# Mutating a minibinder against a MarR family regulator

Target, a MarR family winged helix-turn-helix transcriptional regulator from Rhodobacterales: MSDDRSDMARAGSDSLDAKICFDIYATNLAFARFYSVWLEPHGLTYPNYLVLTLLWERDGQSLGEIGAALSLKSNTLTPLVKRMEAAGLLVRERSSVDERQVMLKLTTKGKALQTTLADLPACTVAATGQSHETLRALQLQLRQIRAHLGREPR

Starting binder, 68 residues: QMEELFRAFFLRFARRFLRIIENPEVSREEKEEIAEQFLAMFKFFRKKFGEPAARRLLEEFLEIARER

The two are predicted to dock like this:
């Protein structure tokens, strides 16, 4: 019985390639790059697309609501939405109810992109080469992992 | 493989676009934006995959449009 082989296997598992966090990180980048290819004809970044998806679901959300949904801090989100406004995708307006709030509303160009990109989520799923069942199971496991890591902020 | 995915995506959008241009509930301004975005997608496809592939895609689109 050789402990050297067990030690080498354990040393190999300490490499970046063996760590689940690397695979999660690399997978996120792969999705972002895939989406970016489809977004490029319209001058959109992946974060632009994420903001648009929230506004397509419910237009007229506050900057704070969008930031919370995307887990983005104000110093990251504000320049992003300013560029989206300059590109004609949305307008920023002070709330008439609470002038501390900045509301985001789609332009006609921003609304039209919902139609133009409607099939992108389905195309992305198909490109993974995985069955719907496999992807659903993975999604549930990832949600549980996130929930557990969020409960232990030590 | 990527070319096939883009072609399928474009043709799905093309069918949707043809329905939208005849829908009176969609404003003229929105139809114009969607048409510009359709053209942008075609130009991107042509640039990425070349003229022969783009010509075949255009022919497929025109066939779909004639069948309406």

The site is mostly helical, spanning target residues Phe34 to His42 and Thr108 to Cys123. The binder's first helix runs past target Trp38, Asp119 and Thr115, while its second lies against Thr108, Ala112, Thr116 and His42.

All structures and binding changes here come from computer prediction, not from the lab. Each mutant is built on and compared with the current lead, initially the starting binder.

## 1. F13E and E30V

Binder Phe13 rests on target Thr115 and Thr116, and binder Glu30 touches Thr108. Predicted binding deteriorates sharply after these mutations, and neither is kept.

The mutant has no reliable placement on the target. Putting a charge where a ring covered two threonines may be costly, but the mutations cannot be judged separately.

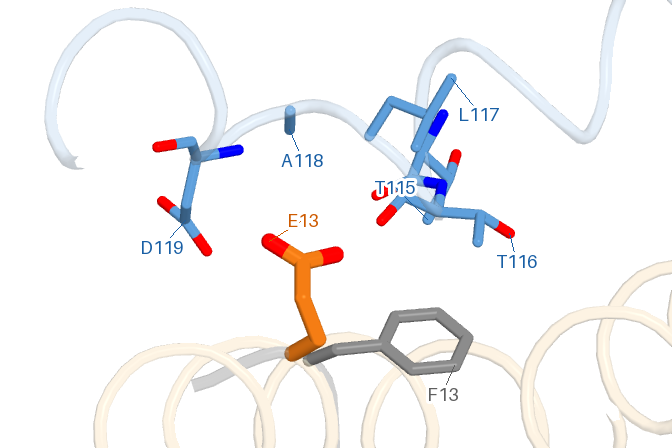
F13E overlaid on the earlier pose near target Thr115, Thr116 and Asp119, with the old side chain gray, the new one orange and target residues blue. Each close-up shows one of several predicted models, with close polar atoms joined by dashes; the text goes by what most predictions agree on, which may be fewer bonds.

## 2. E30L

Binder Glu30 contacts only target Thr108. Given E30L, the mutant is expected to surpass the current lead in binding, and it takes over.

Leu30 keeps Thr108 and adds target Lys111 and Ala112. Their methyl groups and the lysine's hydrocarbon stem probably suit leucine better than a carboxylate.

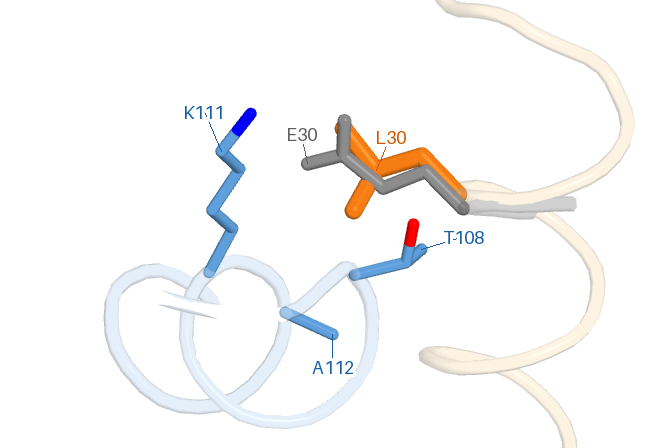
E30L beside target Thr108, Lys111 and Ala112.

## 3. F13I, E29S and Q37H

In the current lead, binder Phe13 touches target Thr116, and Glu29 hydrogen-bonds to Thr108. Binder Gln37 contacts His42, Ala112 and Leu113, and hydrogen-bonds to Thr116 and the backbone of Lys109 and Leu113. If you make these mutations, modelled binding drops steeply, so the lead stands.

Ile13 touches Thr116 and Asp119, and Ser29 hardly reaches Thr108. His37 keeps the Lys109 bond but loses the other hydrogen bonds and His42. The thinner polar network may contribute, though no single mutation can be blamed.

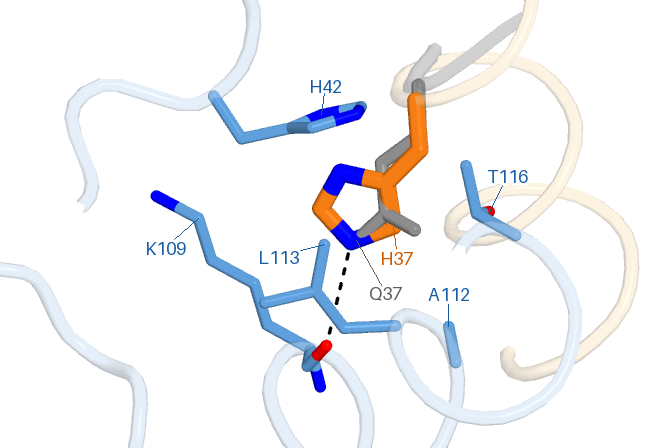
Q37H among target His42, Lys109, Ala112, Leu113 and Thr116.

## 4. F6M

Binder Phe6 lies against target Val37 and Trp38. When F6M is introduced, the predicted complex is about as tight as before, and the mutation is not adopted.

Met6 holds Trp38 but lets go of Val37, and binder Phe9 loses Cys123. A flexible hydrophobic chain apparently serves about as well as a ring here.

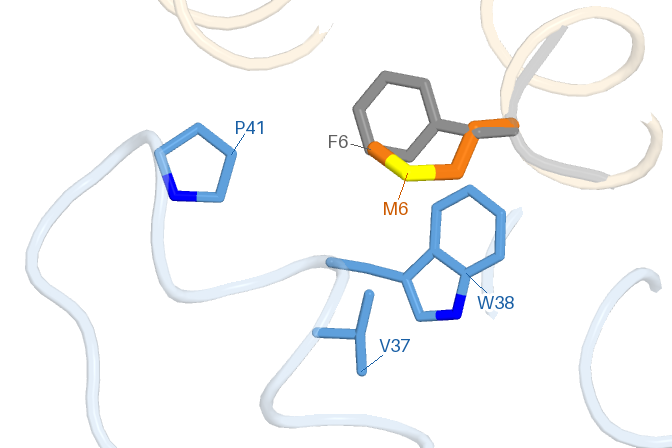
F6M near target Val37, Trp38 and Pro41.

## 5. F6I, F13M and E33R

Binder Phe6 contacts target Val37 and Trp38, Phe13 contacts Thr116, and Glu33 lies along Thr108, Lys109 and Ala112. Assuming the binder acquires all three mutations, the complex is predicted to be far less stable. They are dropped.

No dependable structure of the complex emerges. Removing two rings and placing arginine near target Lys109 are both plausible liabilities.

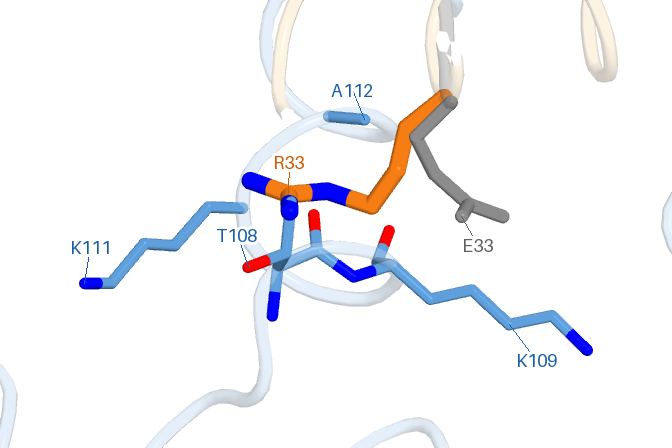
E33R overlaid on the earlier pose near target Thr108, Lys109, Lys111 and Ala112.

## 6. R12N

Binder Arg12 rests against target Asp119. Once R12N is in the sequence, predicted affinity is lower, and the lead is unchanged.

Asn12 only grazes Asp119, although binder Arg16 gains a hydrogen bond to the Thr115 backbone. The shorter, neutral side chain likely offers the aspartate less contact and less electrostatic attraction.

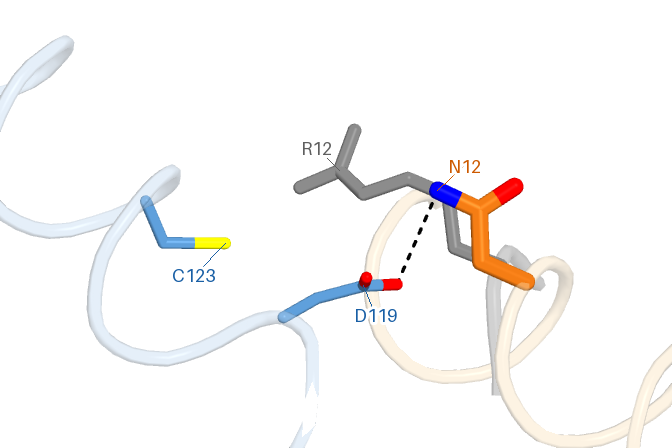
R12N near target Asp119 and Cys123.

## 7. E33A and I34L

Binder Glu33 contacts target Thr108, Lys109 and Ala112, while Ile34 sits on Ala112 and Thr115. Computed binding improves after this pair, which becomes part of the current lead.

Ala33 makes little contact, and Leu34 keeps isoleucine's partners. Elsewhere, binder Arg12 gains a salt bridge to Asp119, Phe13 reaches Thr115 and Met41 reaches Thr116. Trimming position 33 and reshaping 34 may let the helices settle more snugly, but their separate shares are unknown.

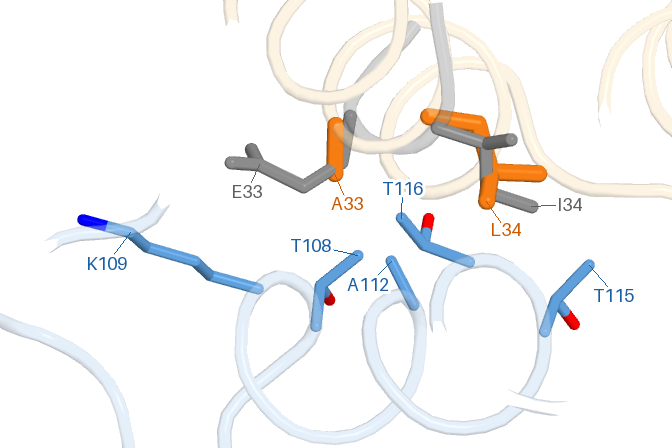
I34L and E33A beside target Thr108, Lys109, Ala112, Thr115 and Thr116.

## 8. R16W

Binder Arg16 forms a salt bridge with target Asp119, leans on Thr115 and hydrogen-bonds to its backbone. Given R16W, the mutant is expected to fall far short of the current lead in binding, so arginine stays.

Its position on the target is too uncertain to read contacts from. Tryptophan cannot form the salt bridge, and its rigid bulk may also fit poorly.

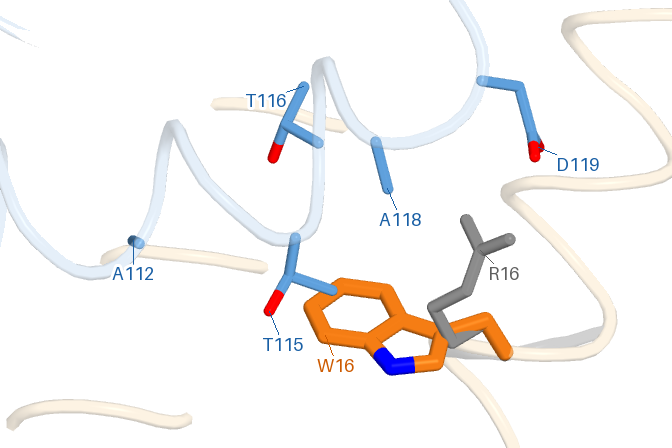
R16W overlaid on the earlier pose near target Thr115, Ala118 and Asp119.

## 9. R12N, I20Y and M41A

Binder Arg12 is salt-bridged to target Asp119, Ile20 just brushes Thr115, and Met41 contacts His42 and Thr116. If you make these mutations, predicted binding stays roughly level. None is carried forward.

This time Asn12 hydrogen-bonds to Asp119. Tyr20 contacts and hydrogen-bonds to Thr115, which binder Phe13 loses, and Ala41 scarcely meets the target. Since R12N alone lowered predicted affinity, the new hydrogen bonds may be offsetting losses.

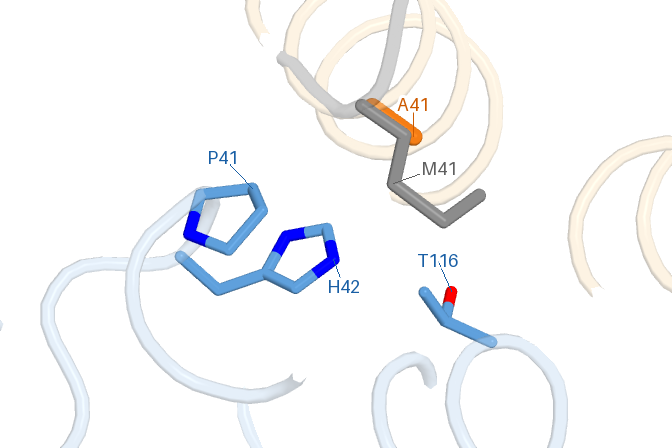
M41A near target Pro41, His42 and Thr116.

## 10. F13I

Binder Phe13 covers target Thr115 and Thr116. When F13I is introduced alone, the modelled complex is much weaker, and the mutation is discarded.

Ile13 keeps Thr116 but trades Thr115 for Asp119, while binder Ile20 picks up Thr115. Hydrophobicity alone seems insufficient, and the flat ring's shape probably matters. This mutation could also account for much of the loss in mutant 3.

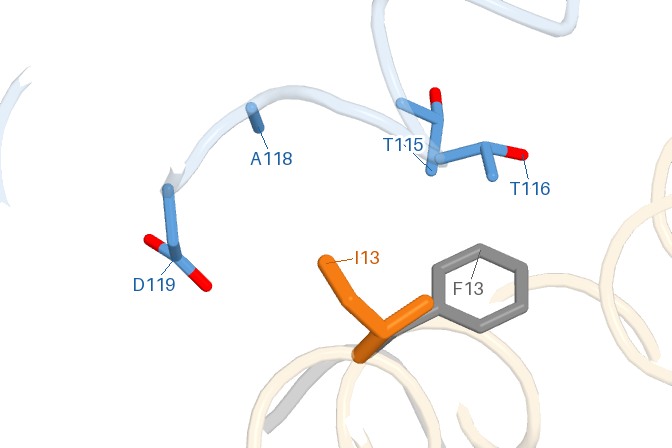
F13I near target Thr115, Thr116, Ala118 and Asp119.

## 11. Q37R and F44M

Binder Gln37 contacts target His42, Ala112 and Leu113 and hydrogen-bonds to Thr116 and the Lys109 backbone. Binder Phe44 lies on Glu40 and Pro41. With both mutations, the complex is expected to be far less stable, and the lead stands.

No trustworthy binding arrangement is found. Arginine may be too long for the space at 37, though losing the ring at 44 could also matter.

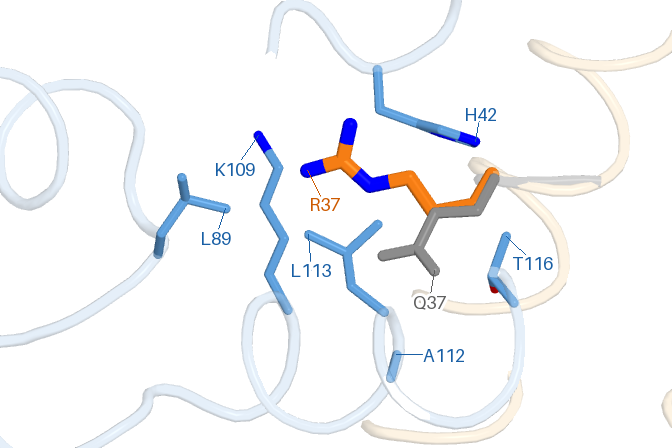
Q37R overlaid on the earlier pose near target His42, Lys109, Ala112, Leu113 and Thr116.

## 12. F13Y and A33L

Binder Phe13 sits on target Thr115 and Thr116, while Ala33 only skims Thr108, Lys109 and Ala112. Once these mutations are in the sequence, predicted affinity is much lower. Neither is retained.

Tyr13 keeps both threonines, Leu33 contacts Thr108 and Lys109, and binder Gln37 loses its bond to the Lys109 backbone. These modest shifts do not explain so large a drop. An ill-fitting hydroxyl at 13 or crowding at 33 are both possible.

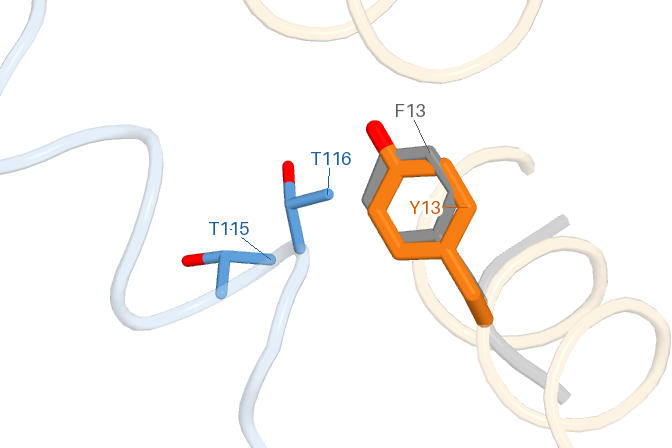
F13Y beside target Thr115 and Thr116.

## 13. Q37T

Binder Gln37 spans target His42, Lys109, Ala112, Leu113 and Thr116. Modelled binding deteriorates after Q37T, so it is set aside.

Thr37 retains only Thr116, hydrogen bond included, while binder Ala33 gains contact with Thr108. That bond alone seems not to be enough, and threonine's branched shape is also less favorable in a helix.

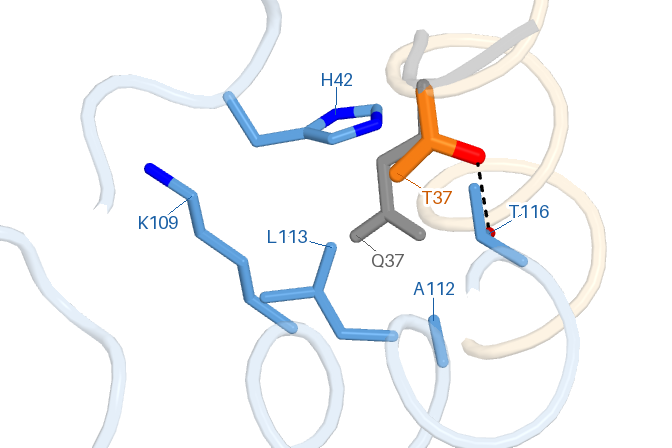
Q37T among target His42, Lys109, Ala112, Leu113 and Thr116.

## 14. L5M, Q37N and K48R

Binder Leu5 touches target Trp38, Gln37 has the contacts just described, and Lys48 has no consistent target partner. Given these mutations, the mutant is expected to bind better than the current lead, and it replaces it.

Met5 reaches target Phe34 as well as Trp38, and Arg48 brushes Val37. Asn37 keeps the Thr116 hydrogen bond and, unlike threonine, His42, but gives up Lys109, Ala112 and Leu113. Binder Arg16 no longer leans on Thr115. Methionine's added aromatic contact may help, but no mutant isolates it.

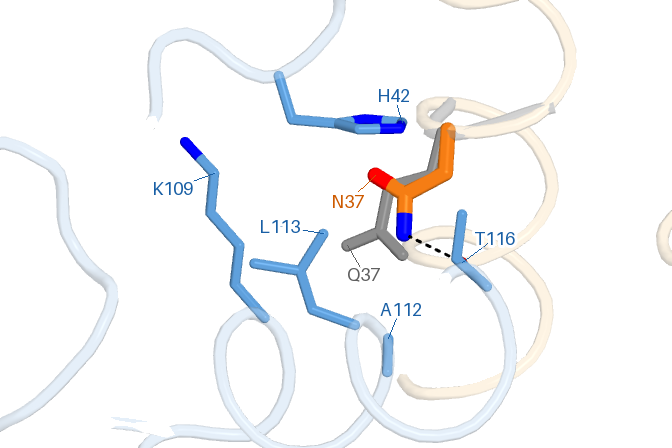
Q37N among target His42, Lys109, Ala112, Leu113 and Thr116.

## 15. F9D

Binder Phe9 nestles among target Trp38, Leu117, Asp119, Leu120 and Cys123. If you make F9D, computed binding goes down drastically, and phenylalanine stays.

Asp9 packs only against Trp38 and brings its negative charge close to Asp119. Vacating a largely hydrophobic pocket while adding repulsion likely outweighs the contacts that binder Phe6 gains with Val37 and Arg16 with Thr115.

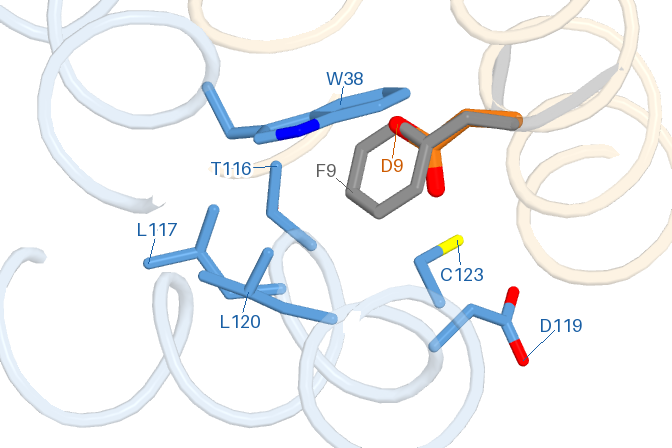
F9D among target Trp38, Leu117, Asp119, Leu120 and Cys123.

## 16. M5F, F6Y and F44W

Binder Met5 contacts target Phe34 and Trp38, Phe6 contacts Trp38 and Pro41, and Phe44 contacts Glu40 and Pro41. When these mutations are introduced, the predicted complex is weaker, and they are not kept.

Phe5 swaps Phe34 for Ala127, and Tyr6 swaps Pro41 for Val37. Trp44 adds Val37 and a hydrogen bond to Glu40, but binder Arg16 loses its bond to the Thr115 backbone. The bulkier side chains may together shift the binder unfavorably.

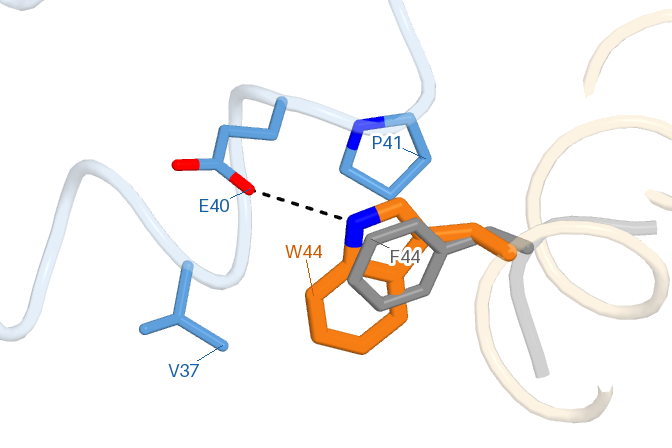
F44W beside target Val37, Glu40 and Pro41.

## The final design

The best design is mutant 14, carrying L5M, E30L, E33A, I34L, Q37N and K48R. It is predicted to bind far better than the starting binder, with a confidently modelled interface.

Final sequence: QMEEMFRAFFLRFARRFLRIIENPEVSRELKEALAENFLAMFKFFRKRFGEPAARRLLEEFLEIARER

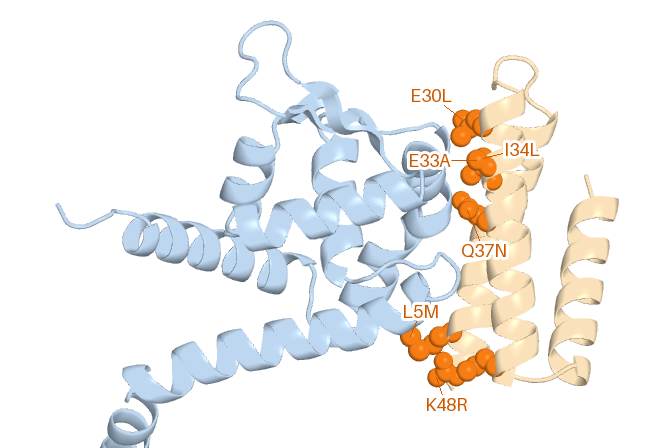
The final complex, with the target pale blue, the binder pale orange and side chains that differ from the start as orange spheres.

## What this target wants

On the binder's first helix, the predictions favor Phe9 in the pocket between target Trp38 and Leu120, and Phe13 across Thr115 and Thr116. Every mutant that changed either fared far worse, though several carried other mutations. They also favor arginines at 12 and 16 facing target Asp119, with 12 appearing more negotiable. Near target Trp38, methionine at 5 and phenylalanine or methionine at 6 fit well.

On the second helix, they favor leucine at 30 against target Thr108 and Ala112, and alanine at 33 paired with leucine at 34. Position 37 appears to suit an amide, glutamine or asparagine, that touches target His42 and hydrogen-bonds to Thr116. Binder Glu29 bonding to Thr108, Met41 on His42 and Phe44 on Pro41 complete the interface, though none was tested alone.

The predictions argue against aspartate at 9, isoleucine at 13, tryptophan at 16 and threonine at 37. Less certainly, they discourage long side chains at 33 and enlarging positions 5, 6 and 44 together.